# Antibody Fv variants against the C19A8.02 PH domain

The target was the PH domain of uncharacterized protein C19A8.02 from Schizosaccharomyces pombe.

Target sequence: ATKRQGWLLRNISSSKADNKAIWRKYWFFVDNGYVGYLINDANGGVFESEKIGVLLCKFSVLPSNHRKFCFQIKTKSVSYILQAETHMEMLEWGSVINNARE

Starting Fv, numbered sequentially along each chain: VH: EVQLVQSGAEVKKPGASVKVSCKASGYTNTKLWTHWVRQAPGQGLEWIGGIRLSNGETKYRQKFQGRVTMTADTSTSTVYMELSSLRSEDTAVYYCARIPYDKDQGAFIYGLGVWGQGTLVTVSS VL: DVQVTQSPSSLSASVGDRVTITCRSSQSLLGYNGINLLSWYLHKPGKAPQLLIYEASILASGVPDRFSGSGSGTDFTLTISSLQPEDFATYYCMQLRSTPRTFGQGTKVEIK

Predicted starting complex, target first:
């Protein structure tokens, strides 16, 4: 498959001397060779993030010693640290990203 | 870093109109809403309405519907709130405010984190 | 309209006291992505309101860690663990789940 969408937790805590991890739930998608997520405008509206080309992405499984089913989708300029609900869901995201690169 | 700068204080008579401006400087996401909030003397904070800069879409609290008009000028990153048919109970400090976008988090911070300095509007005969 | 109600309306406290303010919503403030769309503000006369807590529990940048927020759905709490002189102010909760946006009536924290 080359399409997938669903809820993922995303780590968004990286920008300041912030000693508390913040995980936020986003609706992620891989579609038509692009990865993105939906953004709520806090007024009932929804719009797409800037999308990144899957050809520029690298999928990596992250260590599970603290938090299970975490993975990274990374380009030179963008990094998403994400968590799926299950091991199988994590691998399915990885498979879709790898298949869409073809 | 976004700053919101509002126009200066106004003194108006009952029945007149007032137009308050709110100009953004710094990084601006045009998909954001600018909210207007007021506080009358001795009262709490009251939401008036909001406007989306990019397309001019508005939402107003019902009690102001018909008396408030919000407009946007994308070229100057400025929004305006006009309140007509002024009454003495419209005497208040009027604030503009926004939900900030944290580019490092790639996310909105869902709270009114950026505020203008406030504009005192006095309605007296 | 979604109503939010604060308790108490006012309180007197001394420097060093623990202060707790509650906010109750007439409807759930959970958004579609599981975020509690409730925020807390500090307001002093002559100054713009200051965001303290967003999304019920996340401390805004630059806000001292004596402030914390908790709760989910309809019941929320702001806690000041050790009140400081600069914390004497009026506090408001606000919901962002629905239009129109609504504030609580405010809680005035005064020096005893």
């Amino acid at each position: 498959a080359t399409k997938r969408q669903g809820w993922l937790l995303r780590n968004i805590s990286s920008s300041k001397a912030d000693n508390k991890a913040i995980w936020r739930k986003y609706w992620f998608f891989v579609d038509n060779g692009y990865v993105g997520y939906l953004i709520n405008d806090a007024n009932g509206g929804v719009f797409e993030s800037e999308k990144i080309g899957v050809l520029l992405c690298k999928f990596s499984v992250l260590p599970s010693n603290h938090r299970k089913f975490c993975f990274q989708i990374k380009t030179k300029s963008v990094s998403y640290i994400l968590q799926a609900e299950t091991h199988m869901e994590m691998l399915e995201w990885g498979s879709v990203i790898n298949n869409a690169r073809e | 870093e976004v700053q919101l700068v509002q126009s200066g204080a106004e003194v108006k008579k009952p029945g007149a109109s007032v137009k308050v401006s709110c100009k953004a400087s710094g990084y601006t996401n045009t998909k954001l809403w600018t909210h207007w909030v007021r506080q009358a003397p001795g009262q709490g904070l009251e939401w008036i309405g909001g406007i989306r800069l990019s397309n001019g879409e508005t939402k107003y609290r019902q009690k102001f519907q018909g008396r408030v008009t919000m407009t946007a000028d994308t070229s100057t990153s400025t929004v305006y709130m006009e309140l007509s048919s002024l009454r003495s109970e419209d005497t208040a400090v009027y604030y503009c405010a926004r939900i900030p976008y944290d580019k490092d988090q790639g996310a909105f911070i869902y709270g009114l984190g950026v505020w203008g300095q406030g504009t005192l509007v006095t309605v007296s005969s | 309209d979604v109503q939010v109600t604060q308790s108490p309306s006012s309180l007197s406290a001394s420097v060093g006291d623990r202060v707790t303010i509650t906010c109750r919503s007439s409807q759930s403030l959970l958004g579609y992505n599981g975020i509690n769309l409730l925020s807390w503000y500090l307001h002093k006369p002559g100054k713009a309101p200051q965001l303290l807590i967003y999304e019920a529990s996340i401390l805004a940048s630059g806000v001292p860690d004596r402030f914390s927020g908790s709760g989910s759905g309809t019941d929320f709490t702001l806690t000041i663990s050790s009140l400081q002189p600069e914390d004497f102010a009026t506090y408001y909760c606000m919901q962002l789940r629905s239009t129109p946006r609504t504030f609580g009536q405010g809680t005035k924290v005064e020096i005893k």

All structures were computed, and each outcome came from comparing predicted interfaces, not from measurement.

## The VL loops and VH Y110

The first design carried VL N33F, replacing a CDR-L1 asparagine that rested against target W7. The mutation was expected to hurt. The phenylalanine could not be placed with confidence, so the cause stayed unclear, but a nearby tryptophan was evidently not enough to favor an aromatic ring here.

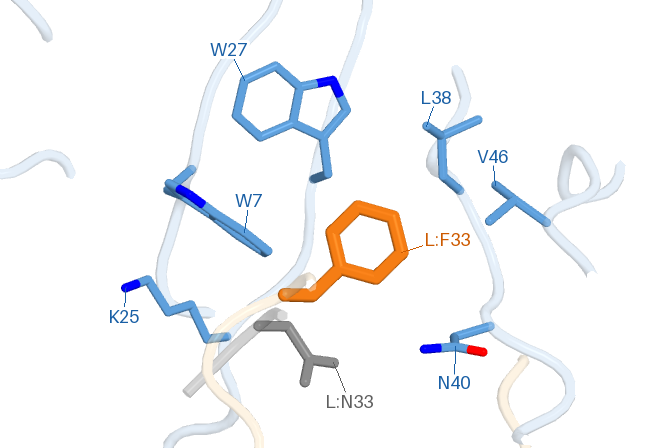
VL N33F near target W7, K25 and N40, with the old side chain in gray, the new one in orange and target residues in blue. In every panel, a dashed line is a polar contact in that particular model; some don't hold up in repeat predictions, and the text doesn't count them.

VH Y110F removed the hydroxyl from a CDR-H3 tyrosine that touched target R24, N40 and A42 and hydrogen-bonded to the N40 backbone. Predicted binding was about the same, and the starting design remained the incumbent. The phenylalanine lay against target N40, D41 and A42 without that bond, and VL I35 lost contact with target R24. New hydrogen bonds from VH D104 to target R10, and from VH Q105 to target R24 and Y26, may have offset the losses.

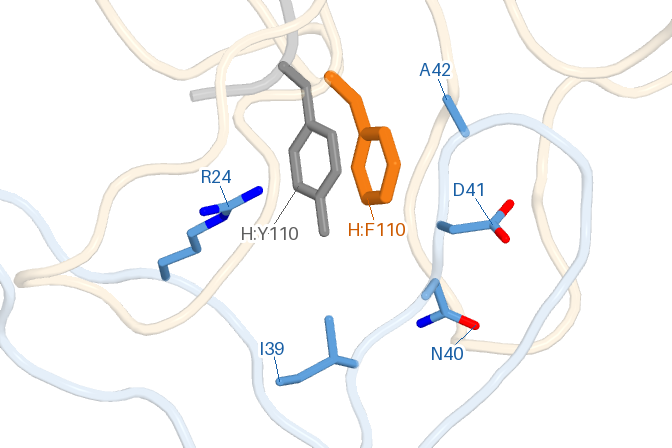
VH Y110F beside target R24, N40, D41 and A42.

In CDR-L3, VL R101H replaced an arginine that hydrogen-bonded to target N43 and the backbone of target A42. This design was expected to be a stronger binder and became the incumbent. Histidine kept both bonds, while VH W33 gained packing and a hydrogen bond with target D41. The shorter, less flexible side chain may have let this target loop settle closer to VH.

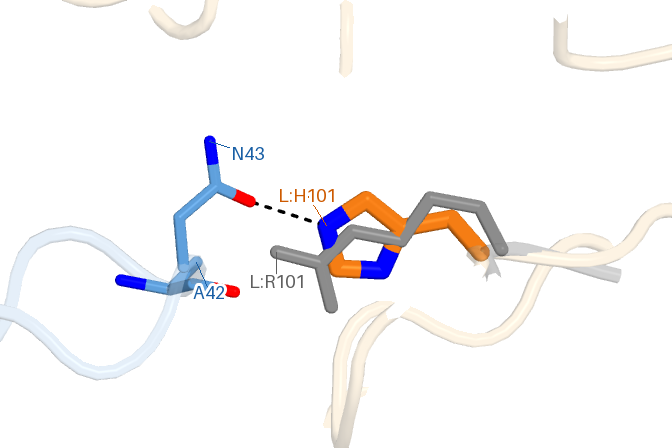
VL R101H with target A42 and N43.

VL I35H changed a CDR-L1 isoleucine that leaned on target R24. It was expected to hurt badly and was dropped. No reliable placement emerged for the histidine, leaving the reason uncertain. A polar ring may be a poor substitute for a branched hydrocarbon against the arginine's long side chain.

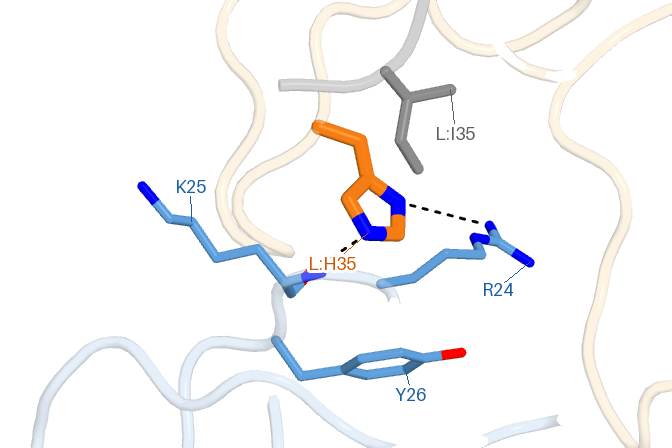
VL I35H near target R24, K25 and Y26.

## Around target N40

VH Y110D put a short, acidic residue in place of the tyrosine, which in the incumbent covered target N40 and A42 and bonded to the N40 backbone. A weaker binder was expected. The aspartate found no consistent partner, and the pose shifted. VH W33 traded its packing with target D41 and N43 for A42, and the VH F108 backbone lost its bond to target R24. New contacts from VH L32 to target F47 and from VH G106 to target R10 apparently did not compensate, suggesting that the ring helped hold the Fv in position.

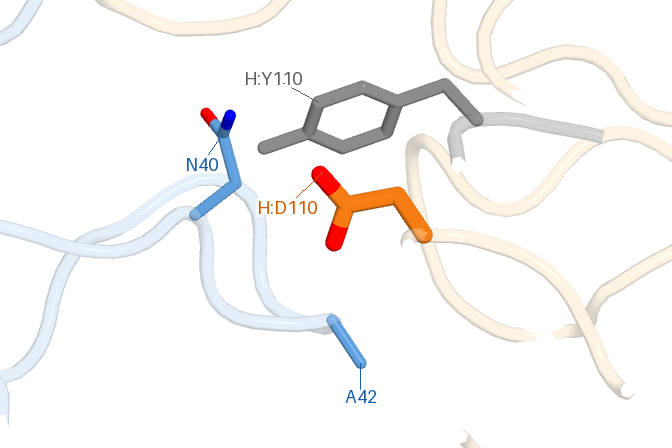
VH Y110D with target N40 and A42.

The next design returned to VH Y110F, now alongside VL H101, again altering the tyrosine that met target N40 and A42. It was expected to be a much weaker binder than the incumbent, so tyrosine stayed. The phenylalanine touched target N40, D41 and A42 as before, and VL L96 and VL H101 both gained packing with target A42. The bond to the target N40 backbone was again lost, this time without new CDR-H3 bonds elsewhere. That difference might explain why a mutation tolerated in one background was costly in another.

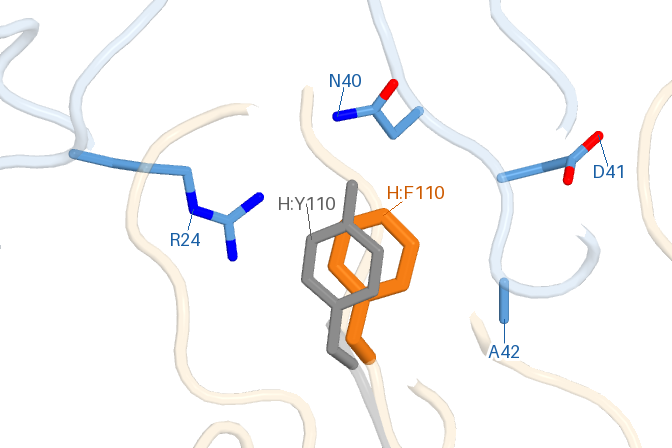
VH Y110F among target R24, N40, D41 and A42.

VL N33E introduced a negative charge where the asparagine touched target W7. It was expected neither to help nor to hurt and was not retained. The glutamate instead met target N40 and hydrogen-bonded to it, while VH N29 and VH L32 reached target F47. CDR-H3 lost a backbone bond to target Y37 and a contact with N40, and its bond to target R10 passed from VH Q105 to VH G106. The gains and losses plausibly cancelled.

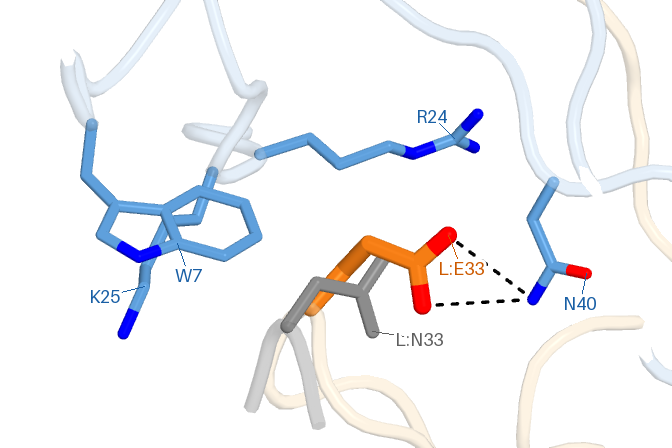
VL N33E near target W7, K25 and N40.

## Around target N43

VL H101Y placed a larger ring at the position that bonded to target N43 and the A42 backbone. The mutation was expected to hurt, and histidine was kept. Tyrosine made both hydrogen bonds, and VH Y110 gained a contact with target D41, but VH W33 lost its hold on that aspartate. Arginine, histidine and tyrosine thus all bonded to the same partners. The advantage of histidine seemed to be indirect, as it alone was accompanied by the pairing of VH W33 with target D41.

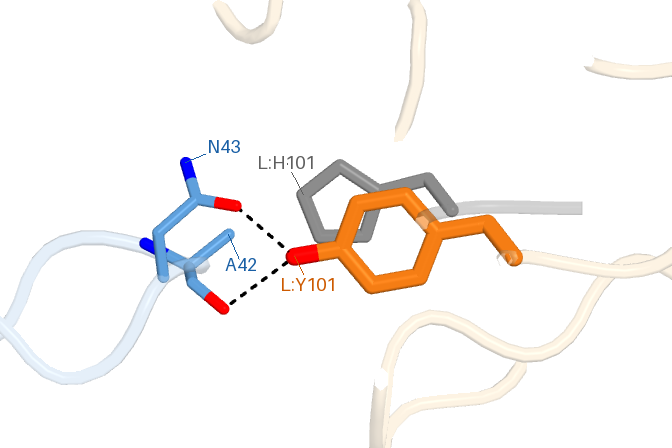
VL H101Y beside target A42 and N43.

In CDR-H1, VH H35Y replaced a histidine that only grazed target N43. Little change in binding was expected, and the incumbent stood. The tyrosine reached far enough to lie against that asparagine and hydrogen-bond to it. Target N43 already had several partners, so another bond may have done little more than repay the cost of taking polar groups out of water.

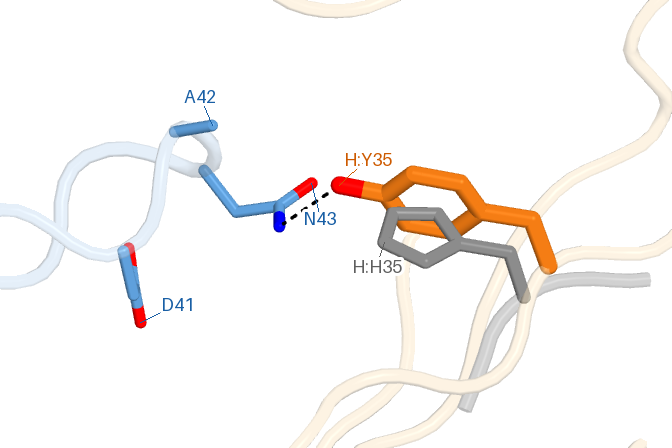
VH H35Y with target D41, A42 and N43.

VL T99S removed a methyl group from a CDR-L3 threonine in contact with target N43. This design was expected to be a weaker binder and was set aside. Serine scarcely reached the asparagine, and VH F108 lost contact with target N40. Since both side chains carry a hydroxyl, the threonine's value probably lay in the methyl group filling space beside the target loop.

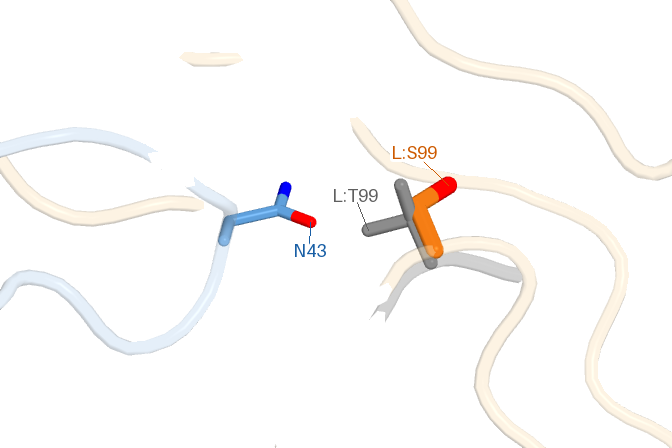
VL T99S next to target N43.

## CDR-H3 and the loops around it

VH F108L exchanged an aromatic CDR-H3 residue for a smaller aliphatic one. The phenylalanine had touched target I39, N40, D41 and F47, with its backbone bonded to target R24. The mutation was expected to help greatly, and this design became the incumbent. Leucine kept the contacts with target I39, D41 and F47, and VH L32 joined it against F47. However, the backbone bond disappeared, target N40 lost contact with both this position and VL Y32, and VH Q105 moved off target I12. The contacts alone did not explain so large a gain, though leucine may have fitted the hydrophobic surface of target I39 and F47 with less crowding.

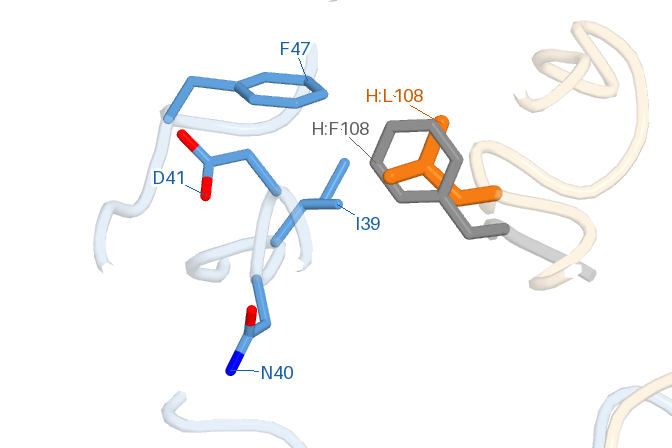
VH F108L among target I39, N40, D41 and F47.

VL N33L replaced the CDR-L1 asparagine, which now lay against target K25, with a nonpolar residue of similar size. The design was expected to bind about as well as the incumbent and was not carried forward. Leucine only brushed the lysine, while VL Y32 regained contact with target N40, perhaps an even trade.

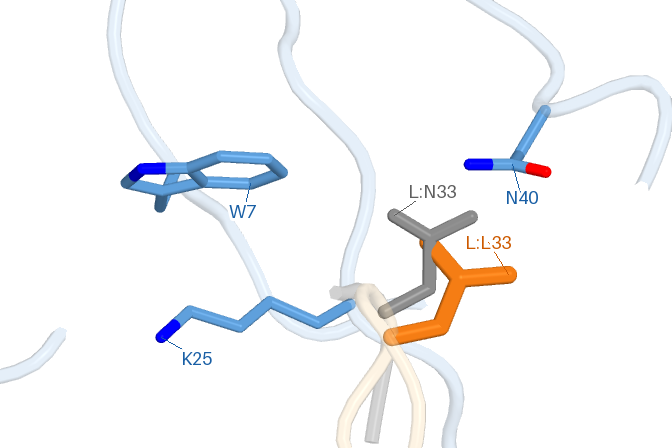
VL N33L near target W7, K25 and N40.

VH A107I enlarged a CDR-H3 alanine that made only a glancing contact with target Y26. A stronger binder was expected, and the design took over as the incumbent. The isoleucine rested against I12 on a target strand. Its branched side chain probably buried nonpolar surface that alanine was too short to reach.

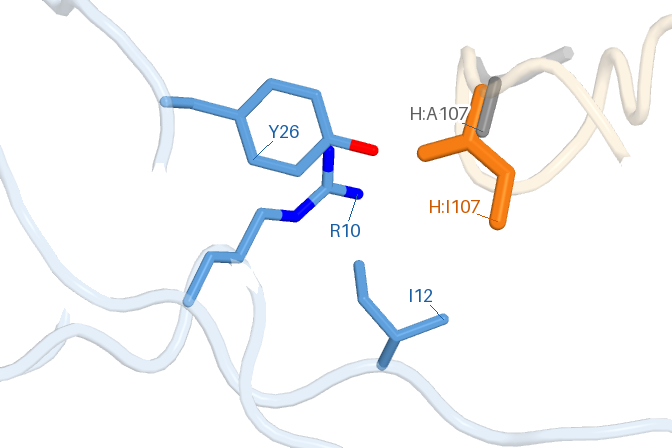
VH A107I with target R10, I12 and Y26.

In CDR-H2, VH K59R swapped one basic residue for another where lysine hydrogen-bonded to the backbone of target N43. No appreciable effect was expected, so lysine remained. Arginine made the same bond, suggesting that either long hydrogen-bond donor could serve.

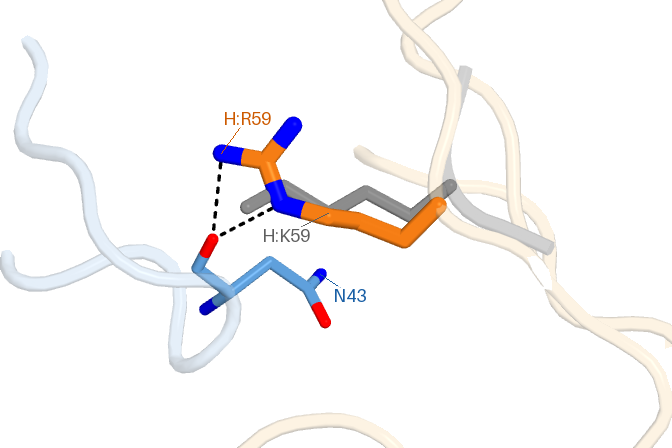
VH K59R beside target N43.

VL Y32W enlarged the CDR-L1 aromatic residue that sat against target W7. Predicted binding was essentially unchanged, and the incumbent was kept. The tryptophan lay against target N40 and A42 instead, apparently exchanging one patch of surface for another of similar value.

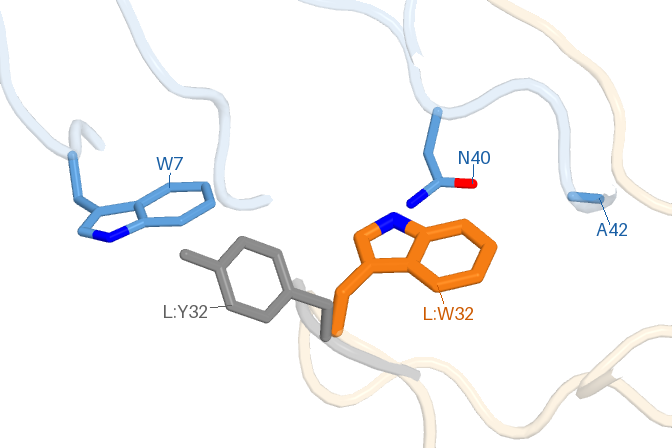
VL Y32W with target W7, N40 and A42.

## The whole interface

The best design combined VL R101H, VH F108L and VH A107I, and was expected to be a much stronger binder than the starting Fv. Its interface was modelled with confidence.

Final sequence: VH: EVQLVQSGAEVKKPGASVKVSCKASGYTNTKLWTHWVRQAPGQGLEWIGGIRLSNGETKYRQKFQGRVTMTADTSTSTVYMELSSLRSEDTAVYYCARIPYDKDQGILIYGLGVWGQGTLVTVSS VL: DVQVTQSPSSLSASVGDRVTITCRSSQSLLGYNGINLLSWYLHKPGKAPQLLIYEASILASGVPDRFSGSGSGTDFTLTISSLQPEDFATYYCMQLRSTPHTFGQGTKVEIK

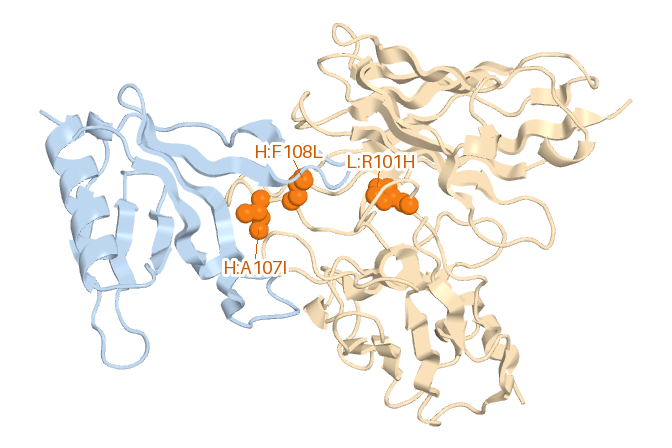
The final complex, with the target in pale blue, the Fv in pale orange and the side chains introduced by VL R101H, VH F108L and VH A107I as orange spheres.

On the target's strands, the predictions favored branched aliphatic side chains: VH I107 against target I12, VH L108 against target I39 and F47, and VL I35 against target R24. In the final model, a salt bridge from VL E55 also held that arginine, and the CDR-H3 backbone bonded to target R10 and Y37.

Along target N40 to N43, they favored hydrogen-bonding side chains of particular shapes: tyrosine at VH 110, histidine at VL 101 and threonine at VL 99. Target D41 was held by VH W33 and a salt bridge from VH R52, while lysine and arginine served equally at VH 59.

The predictions argued against phenylalanine at VL 33, histidine at VL 35, serine at VL 99, tyrosine or arginine at VL 101, and aspartate at VH 110. With VL H101 present, they also disfavored removing just the hydroxyl of VH Y110. Larger rings at VH 35 and VL 32 brought no expected benefit, so a well-fitting side chain appeared to matter more to this target than added bulk or extra contacts.